Target, a DUF1801 domain-containing protein from Microcella daejeonensis: MSADEVEGFIAGLPAPQRETMAALCAVIRGSDARLTESIAWGAPSFSLDDHLFTTGIDRRSGRVRLVLHSGARSTLAMRGRIDDATGMLEWKSDDRAVLHLADAAGVEAAQPALTALLREWVAAVGKGPAPEAGVEQGGASGDPA

Starting design, a 77-residue minibinder: QSLKDIDLLSAEPVEINGKEMVRVKLRNKKTKKIKYVYLPLSKKISRVNVNFGGVKFVAILDYDEDDGIFFIKLRDQ

In silico complex, binder last:
Amino acid sequence: MSADEVEGFIAGLPAPQRETMAALCAVIRGSDARLTESIAWGAPSFSLDDHLFTTGIDRRSGRVRLVLHSGARSTLAMRGRIDDATGMLEWKSDDRAVLHLADAAGVEAAQPALTALLREWVAAVGKGPAPEAGVEQGGASGDPA
Amino acid sequence: QSLKDIDLLSAEPVEINGKEMVRVKLRNKKTKKIKYVYLPLSKKISRVNVNFGGVKFVAILDYDEDDGIFFIKLRDQ
């Protein structure tokens, strides 16, 4: 049902975007088997509790993009918790980042780093809110959780 | 009932009376009721107060015109 919606969306894209989106969605599916998929924000989006990885087409360039976030309700600060293996994230705020993909070959070349990034993102969301900075941890040193 | 019970199912651009809007489809996951909320896409930040079956919150549209990405946040009032 939701996977059918995603496949129908992809099939309707022009060929360059279709191949890139299909490759991207396959990488996301492979990163965590618990993810569910649906069409949200007019494009494939992948969720655990709330949306985490939302694809789209950049309205200006026509390139496929991926938004990494923790959903509409969350206030999780993700910046500073992620060691971006891709080197490609553009942080839009403390709680969301964007990654652009030129084509399907680019997705395939980035696949190991992208998979690592997505798995790291899932793990960080699963840990929940970070302790309040400077108040609960008592300073710069890392107290173990 | 609280904001944690409100799921965002979709958010899509629509044109209403010549104005570009985003139509947000929300569901209360306990009651299964659906509500649509509309926010203007013409500003970097747009806000609307929502009362969804007694759950009160703010829906916020954050639009980055440079990359064409919009994002919906739901926050306590």
């Amino acid at each position: 049902m939701s996977a059918d919606e995603v496949e129908g969306f992809i099939a309707g894209l022009p060929a360059p975007q279709r191949e890139t989106m299909a490759a991207l969605c396959a990488v996301i599916r492979g990163s965590d088997a618990r993810l569910t998929e649906s069409i949200a924000w007019g494009a494939p989006s992948f969720s655990l509790d709330d949306h985490l990885f939302t694809t789209g087409i950049d309205r200006r360039s026509g390139r496929v993009r991926l938004v990494l976030h923790s959903g509409a309700r969350s206030t999780l600060a993700m910046r500073g918790r992620i060691d971006d293996a891709t080197g490609m994230l553009e942080w839009k705020s403390d709680d969301r980042a964007v990654l652009h993909l030129a084509d399907a070959a680019g997705v395939e070349a980035a696949q190991p780093a992208l998979t690592a990034l997505l798995r790291e993102w899932v793990a960080a969301v699963g840990k929940g809110p970070a302790p309040e900075a400077g108040v609960e941890q008592g300073g710069a040193s890392g107290d173990p959780a | 009932q609280s904001l944690k019970d409100i799921d965002l199912l979709s958010a899509e651009p629509v044109e209403i009376n010549g104005k570009e809007m985003v139509r947000v489809k929300l569901r209360n996951k306990k009651t299964k009721k659906i509500k649509y909320v509309y926010l203007p896409l013409s500003k970097k930040i747009s806000r609307v107060n929502v009362n969804f079956g007694g759950v009160k919150f703010v829906a916020i549209l954050d639009y980055d015109e440079d990359d064409g990405i919009f994002f919906i946040k739901l926050r306590d009032q």

The target's site combines a nonpolar patch (W41, V67, V98), a loop carrying A72 and R73, and basic side chains including R59, R60, R65, K92 and R96. The binder meets it mainly through strands 1, 5 and 6. All structures and binding effects here are computed estimates that only experiments could confirm. Each round changes the incumbent, the best binder so far.

## Round 1

Problem: What does I72L+L74F do in strand 6?

Solution: Predicted affinity is essentially unchanged, so the starting design stays. Binder position 72 still only grazes the target, and F74 keeps leucine's packing and backbone hydrogen bond with target A72.

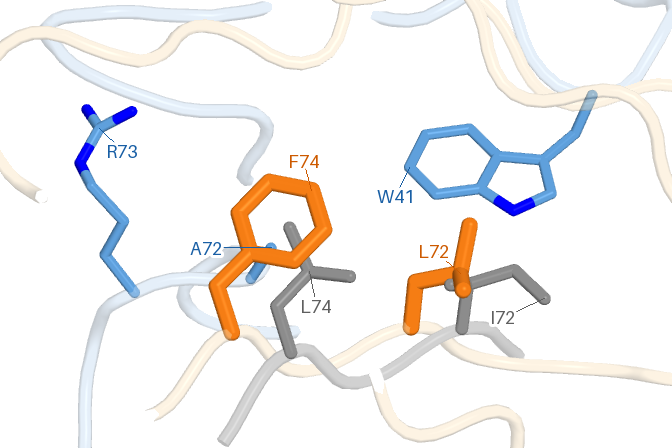
I72L+L74F near target W41, A72 and R73, with old side chains gray, new ones orange and target residues blue. Dashes in these pictures mark polar contacts in a single prediction; the text follows the consensus of the predictions, so the two can differ.

## Round 2

Problem: How does D67N+I69Y+I72K fare, in strand 6 and the preceding loop?

Solution: It underperforms badly in silico and is dropped. With no reliable pose, the cause is uncertain, but the changes remove an acid paired with target K92 and enlarge a side chain lying against target R65, V67 and V98.

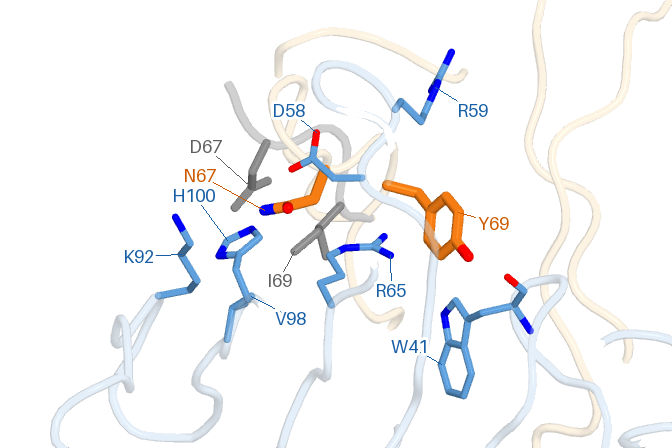
D67N and I69Y, overlaid on the earlier pose, near target R65, K92 and V98.

## Round 3

Problem: What follows from L9I+Y63D+D67K, which adds an acid and reverses a charge?

Solution: Predicted affinity is lower, and the incumbent stands. Binder D63 forms a salt bridge with target R59, while K67 trades target K92 for E90. Backbone hydrogen bonds to target H51 and R60 disappear, perhaps outweighing the new pairs.

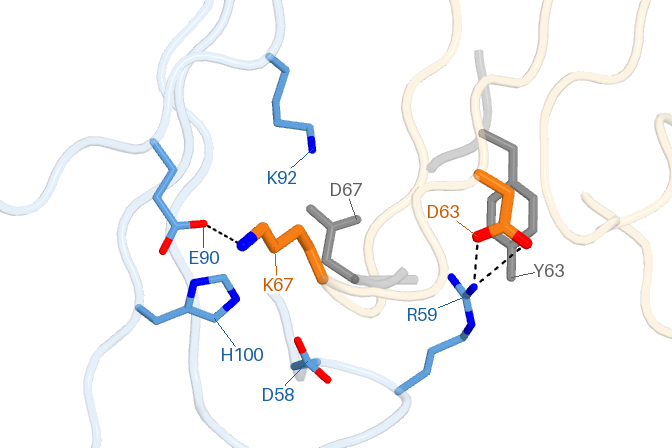
D67K and Y63D near target R59, E90 and K92.

## Round 4

Problem: Does D62E+D66R, in strand 5 and the next loop, matter?

Solution: The variant roughly ties in silico and is not kept. Binder E62 preserves the salt bridge to target R96. R66 loses a backbone bond to target R60 and approaches the like-charged K92, apparently at little net cost.

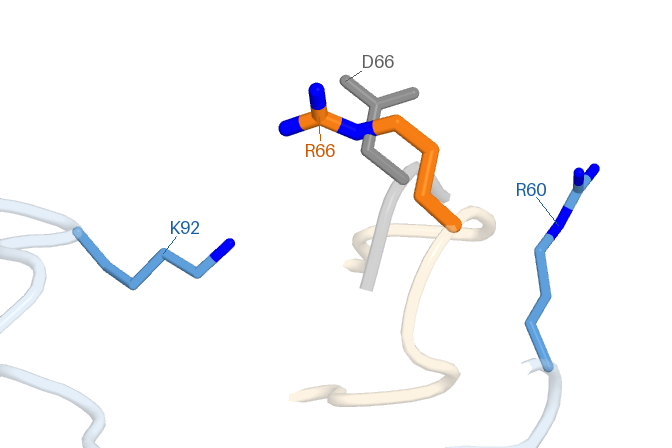
D66R near target R60 and K92.

## Round 5

Problem: L8F+A11L+I69A enlarges two side chains and shrinks another. What results?

Solution: It underperforms in silico and is discarded. The pose shifts, with binder L11 bonding to the backbone of target A40 instead of W41. Binder A69 gives up isoleucine's packing on target V67 and V98, one plausible cost.

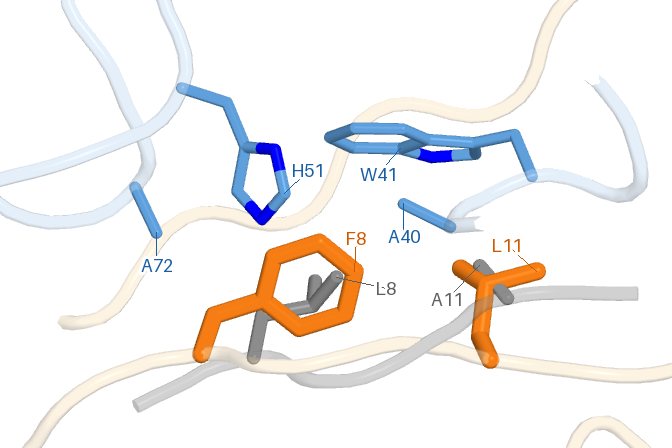
L8F and A11L near target A40, W41, H51 and A72.

## Round 6

Problem: What happens with L3E+D66E, both in loops?

Solution: Predicted affinity is higher, making this the incumbent. Binder E3 only brushes target R73, and E66 loses the backbone bond to target R60, but binder K73 gains backbone partners in target G71 and S74. Extra negative charge may suit this basic site, though the changed residues' own contacts explain little.

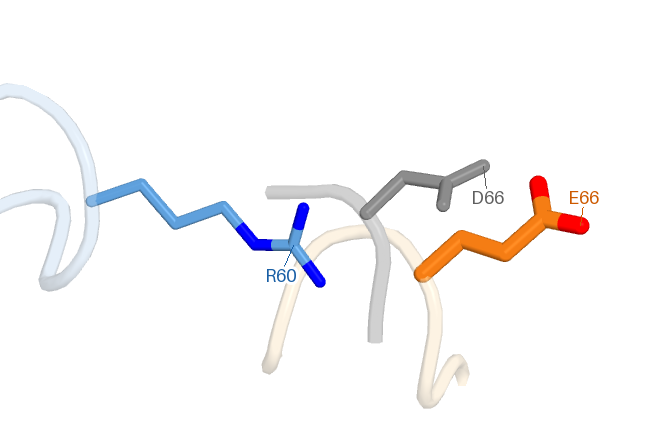
D66E beside target R60.

## Round 7

Problem: How does D7E+I69E+I72A, spanning strands 1 and 6, compare?

Solution: It outperforms the incumbent in silico and replaces it. Binder E69 keeps packing on target V98, adds K92 and forms a salt bridge with R96, suiting a spot both greasy and basic. The pose shifts: binder A72 hydrogen-bonds through its backbone to target W41, and binder L8 and L9 pair with the W41–G42 backbone. These gains may outweigh position 7's lost salt bridge to target R73, though no change is tested alone.

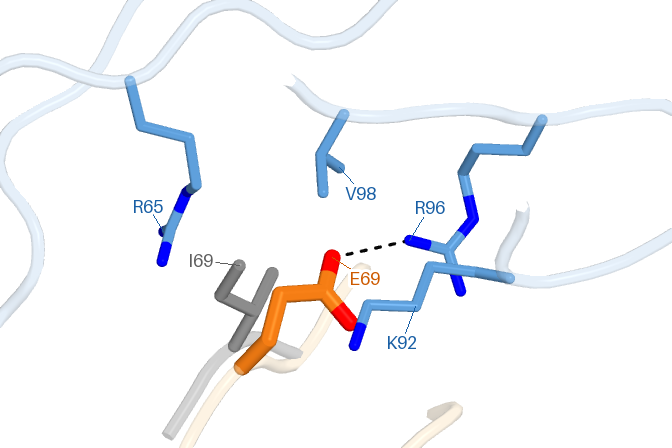
I69E near target R65, K92, R96 and V98, with the old binder overlaid on the new pose.

## Round 8

Problem: What is the effect of P13H+K73R, in strands 1 and 6?

Solution: Predicted affinity is much lower, so neither is kept. Binder H13 hydrogen-bonds to target R59, but binder E20 and G68 lose that partner, suggesting competition. Binder R73 pairs with target D95 yet remains near the like-charged R96, and binder L8 loses its backbone bond to target W41.

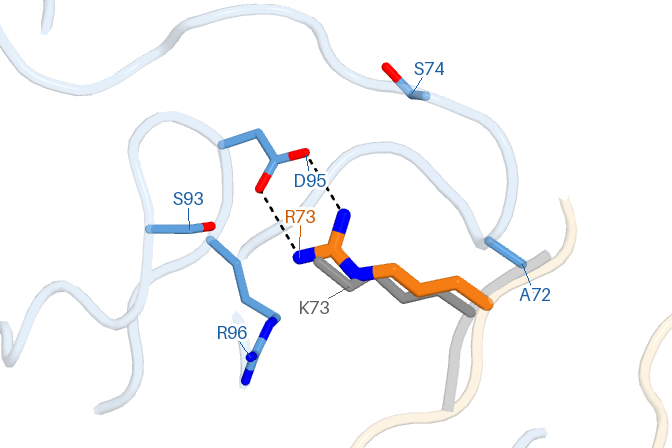
K73R near target D95 and R96.

## Round 9

Problem: E3K+F71W reverses a charge and enlarges a ring. What is the result?

Solution: The variant heavily underperforms in silico and is set aside. Binder W71 retains phenylalanine's contacts and adds target T54, but K3 forfeits the salt bridge that E3 now makes with target R73. The pose moves and binder L8 and L9 lose their backbone pairing, which either change could cause.

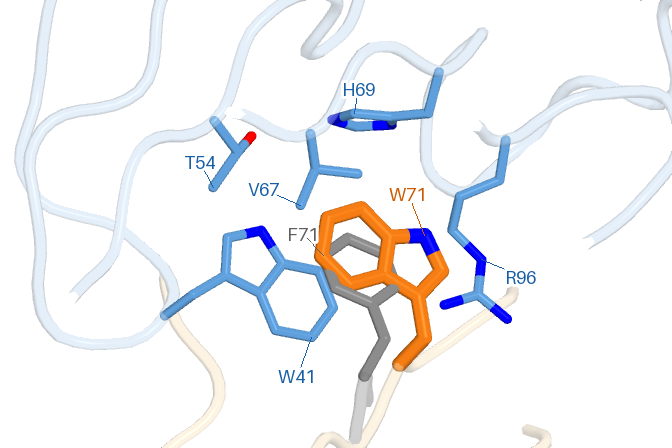
F71W among target W41, T54, V67, H69 and R96.

## Round 10

Problem: What does G68W+F71I+R75L do to strand 6?

Solution: Predicted affinity is far lower, and the incumbent remains. No trustworthy pose emerges. Tryptophan may crowd the turn where binder G68 bonds to target R59, and isoleucine may poorly replace the ring packed against target W41, V67, H69 and R96.

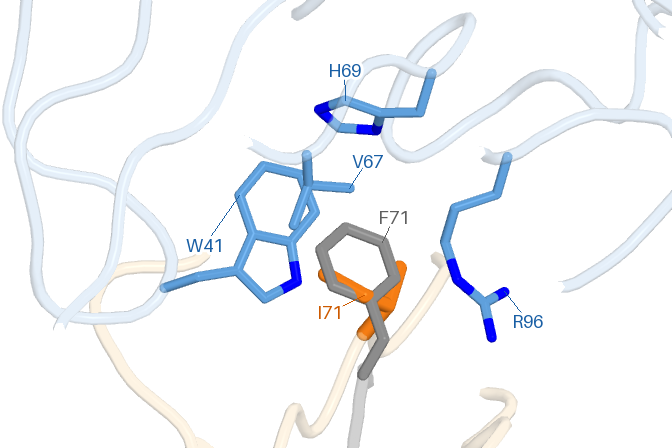
F71I near target W41, V67, H69 and R96.

## Round 11

Problem: What if E3L+E69I restores two starting residues?

Solution: This underperforms by a wide margin in silico, so both glutamates stay. Binder I69 still packs on target V98, but the salt bridges to target R73 and R96 vanish, and binder L8 and L9 unpair as the pose shifts. One or both acids probably help hold that arrangement.

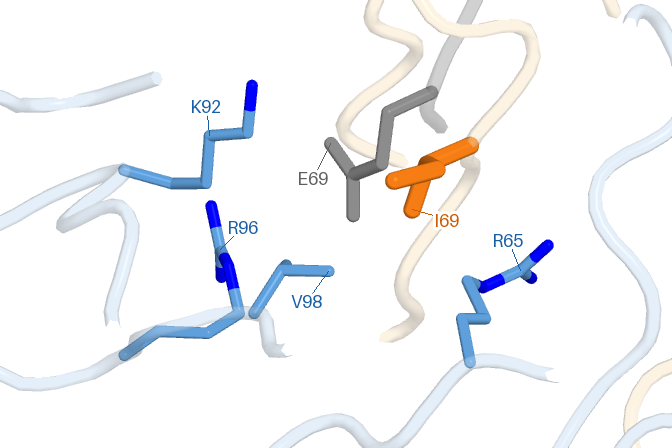
E69I near target R65, K92, R96 and V98.

## Round 12

Problem: How does L9I+Y63M+D64N, in strands 1 and 5, perform?

Solution: Predicted affinity is much lower, and the changes are dropped. Binder I9 keeps its backbone bonds, so strand 5 is the likelier source. M63 makes no lasting contact, neutral N64 loses the salt bridge to target K92, and binder E65 and E66 release target R60.

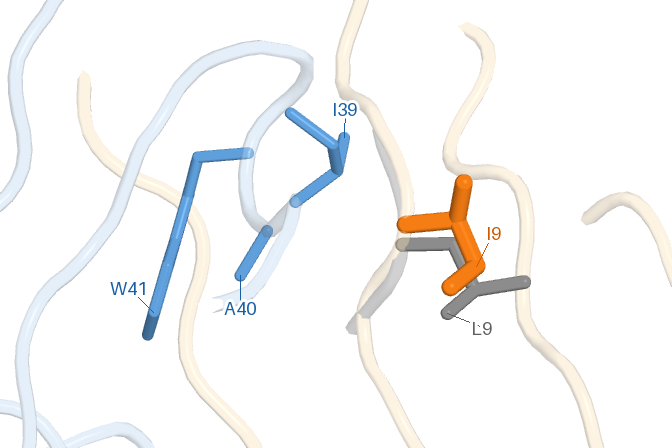
L9I near target I39, A40 and W41.

## Round 13

Problem: L9Q+F70Y+F71Y adds polar groups to strands 1 and 6. What follows?

Solution: It underperforms in silico, leaving the incumbent in place. All three binder positions keep their contacts, and Y71 adds a hydrogen bond to target H69. The contacts do not explain the loss, although burying polar groups can be costly.

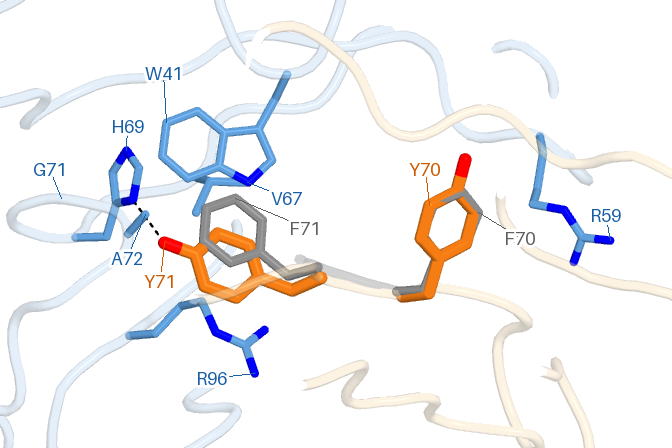
F70Y and F71Y near target W41, R59, V67, H69 and R96.

## Round 14

Problem: What comes of placing tyrosines in strands 1 and 5 with S10Y+D64Y?

Solution: Predicted affinity is sharply lower, and the variant is discarded without a dependable pose. Binder Y10 may be too bulky beside target W41 and G42, while Y64 cannot replace aspartate's salt bridge to target K92.

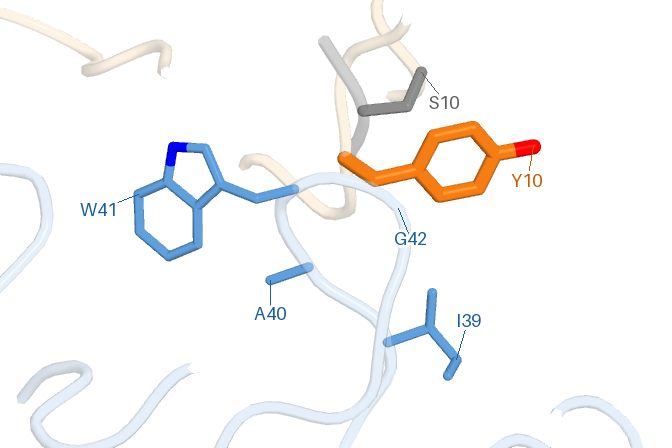
S10Y near target A40, W41 and G42.

## Round 15

Problem: What does R27F+R75S, in strands 2 and 6, do?

Solution: The variant outperforms in silico and becomes the incumbent. Neither new residue holds a target contact, and position 75 loses its bond to target A72. Elsewhere, binder E7 gains a hydrogen bond to target H51 and binder K73 a salt bridge to target D95. Shedding positive charge may help against this basic surface.

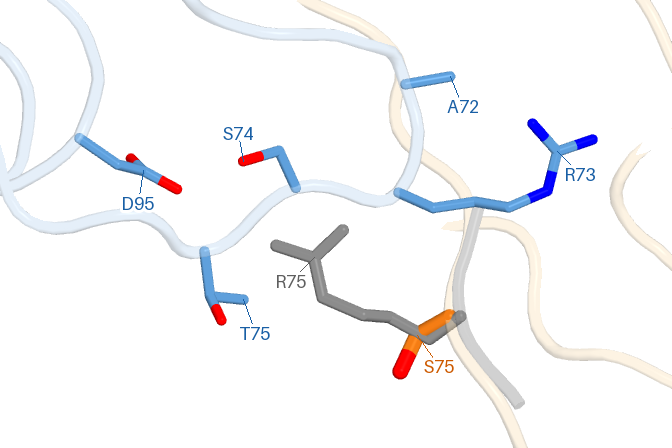
R75S near target A72, R73, S74 and D95.

## Round 16

Problem: How does K4R+L74F, near opposite ends of the chain, fare?

Solution: Predicted affinity is far lower, so the incumbent holds. Binder position 4 has no stable contact either way, and F74 keeps target A72 but loses R73. The pose shifts, separating binder E69 from target V98 and binder K73 from target D95. Since L74F appears in round 1's tie, it may not be responsible alone.

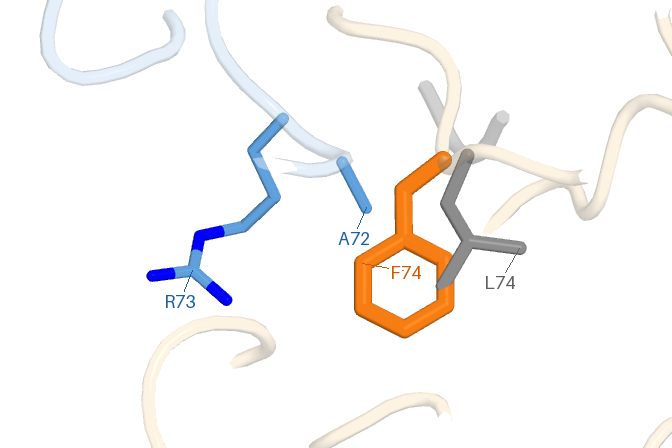
L74F beside target A72 and R73.

## Round 17

Problem: What is the outcome of A72G+L74I in strand 6?

Solution: It strongly underperforms in silico and is not kept. Binder G72 loses the bond to target W41, I74 stops packing on target A72 and R73, and binder E69 loses its salt bridge to target R96. Glycine's flexibility or isoleucine's branching may unsettle the strand.

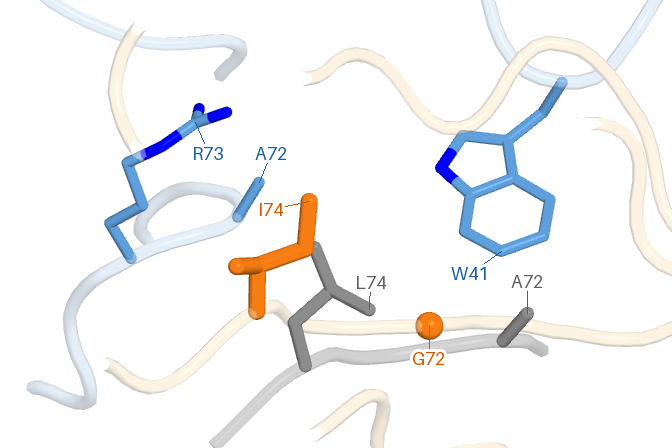
A72G+L74I near target W41, A72 and R73.

## Round 18

Problem: What does I6A+L8F+L9V do to strand 1?

Solution: Predicted affinity is much lower, with no credible pose, and the incumbent stays. Reshaping binder L8 and L9 may disturb their pairing with target W41 and G42, while shrinking I6, which has no steady target contact, could weaken the binder's fold.

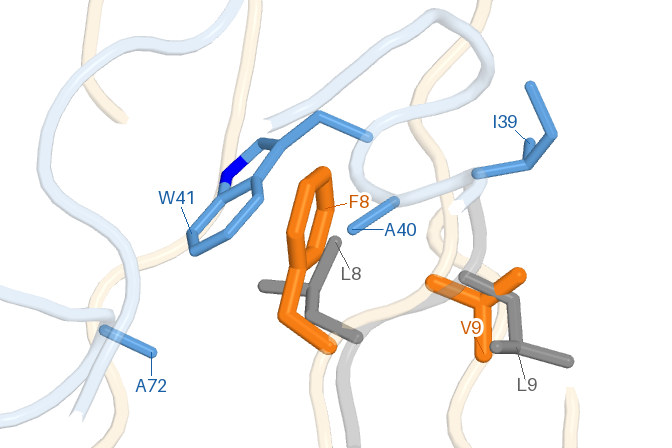
L8F and L9V, overlaid on the earlier pose, near target A40, W41 and A72.

## Round 19

Problem: How does E66Y+L74F, in a loop and strand 6, compare?

Solution: Predicted affinity is about level, and the incumbent is retained. Binder Y66 keeps the bond to target R60, which uses the backbone and needs no acid. F74 preserves leucine's contacts, suggesting that round 16's loss involves K4R, alone or in combination.

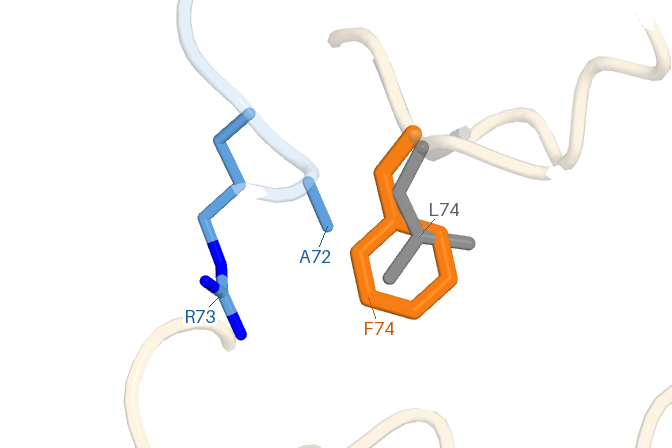
L74F next to target A72 and R73.

## What the target wants

The best design, from round 15, carries L3E+D7E+R27F+D66E+I69E+I72A+R75S. It far outperforms the start in silico, with a confidently modelled interface.

Final sequence: QSEKDIELLSAEPVEINGKEMVRVKLFNKKTKKIKYVYLPLSKKISRVNVNFGGVKFVAILDYDEEDGEFFAKLSDQ

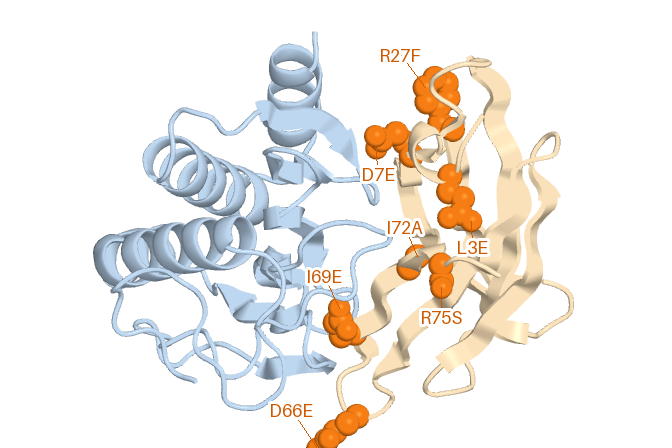
The final complex, target pale blue and binder pale orange, with side chains that differ from the start as orange spheres.

The predictions favor backbone pairing of binder L8 and L9 with target W41 and G42, and of binder position 74, leucine or possibly phenylalanine, with target A72. They favor phenylalanine at binder 71 against target W41, V67, H69 and R96, with alanine at 72 and glycine at 68.

Around this core they favor binder acids: E3 by target R73, E20 by R59, D62 by R96, D64 and D67 by K92, and E69 between R65 and R96. Binder K73 supplies a counter-charge for target D95, while position 66 tolerates varied side chains.

Because changes come in groups, the cautions are inferences: avoid removing the acids at binder 3, 64, 67 and 69, adding bulk at 10 or 68, or replacing F71. Added contacts do not bring higher predicted affinity in variants that lose the backbone pairing at target W41.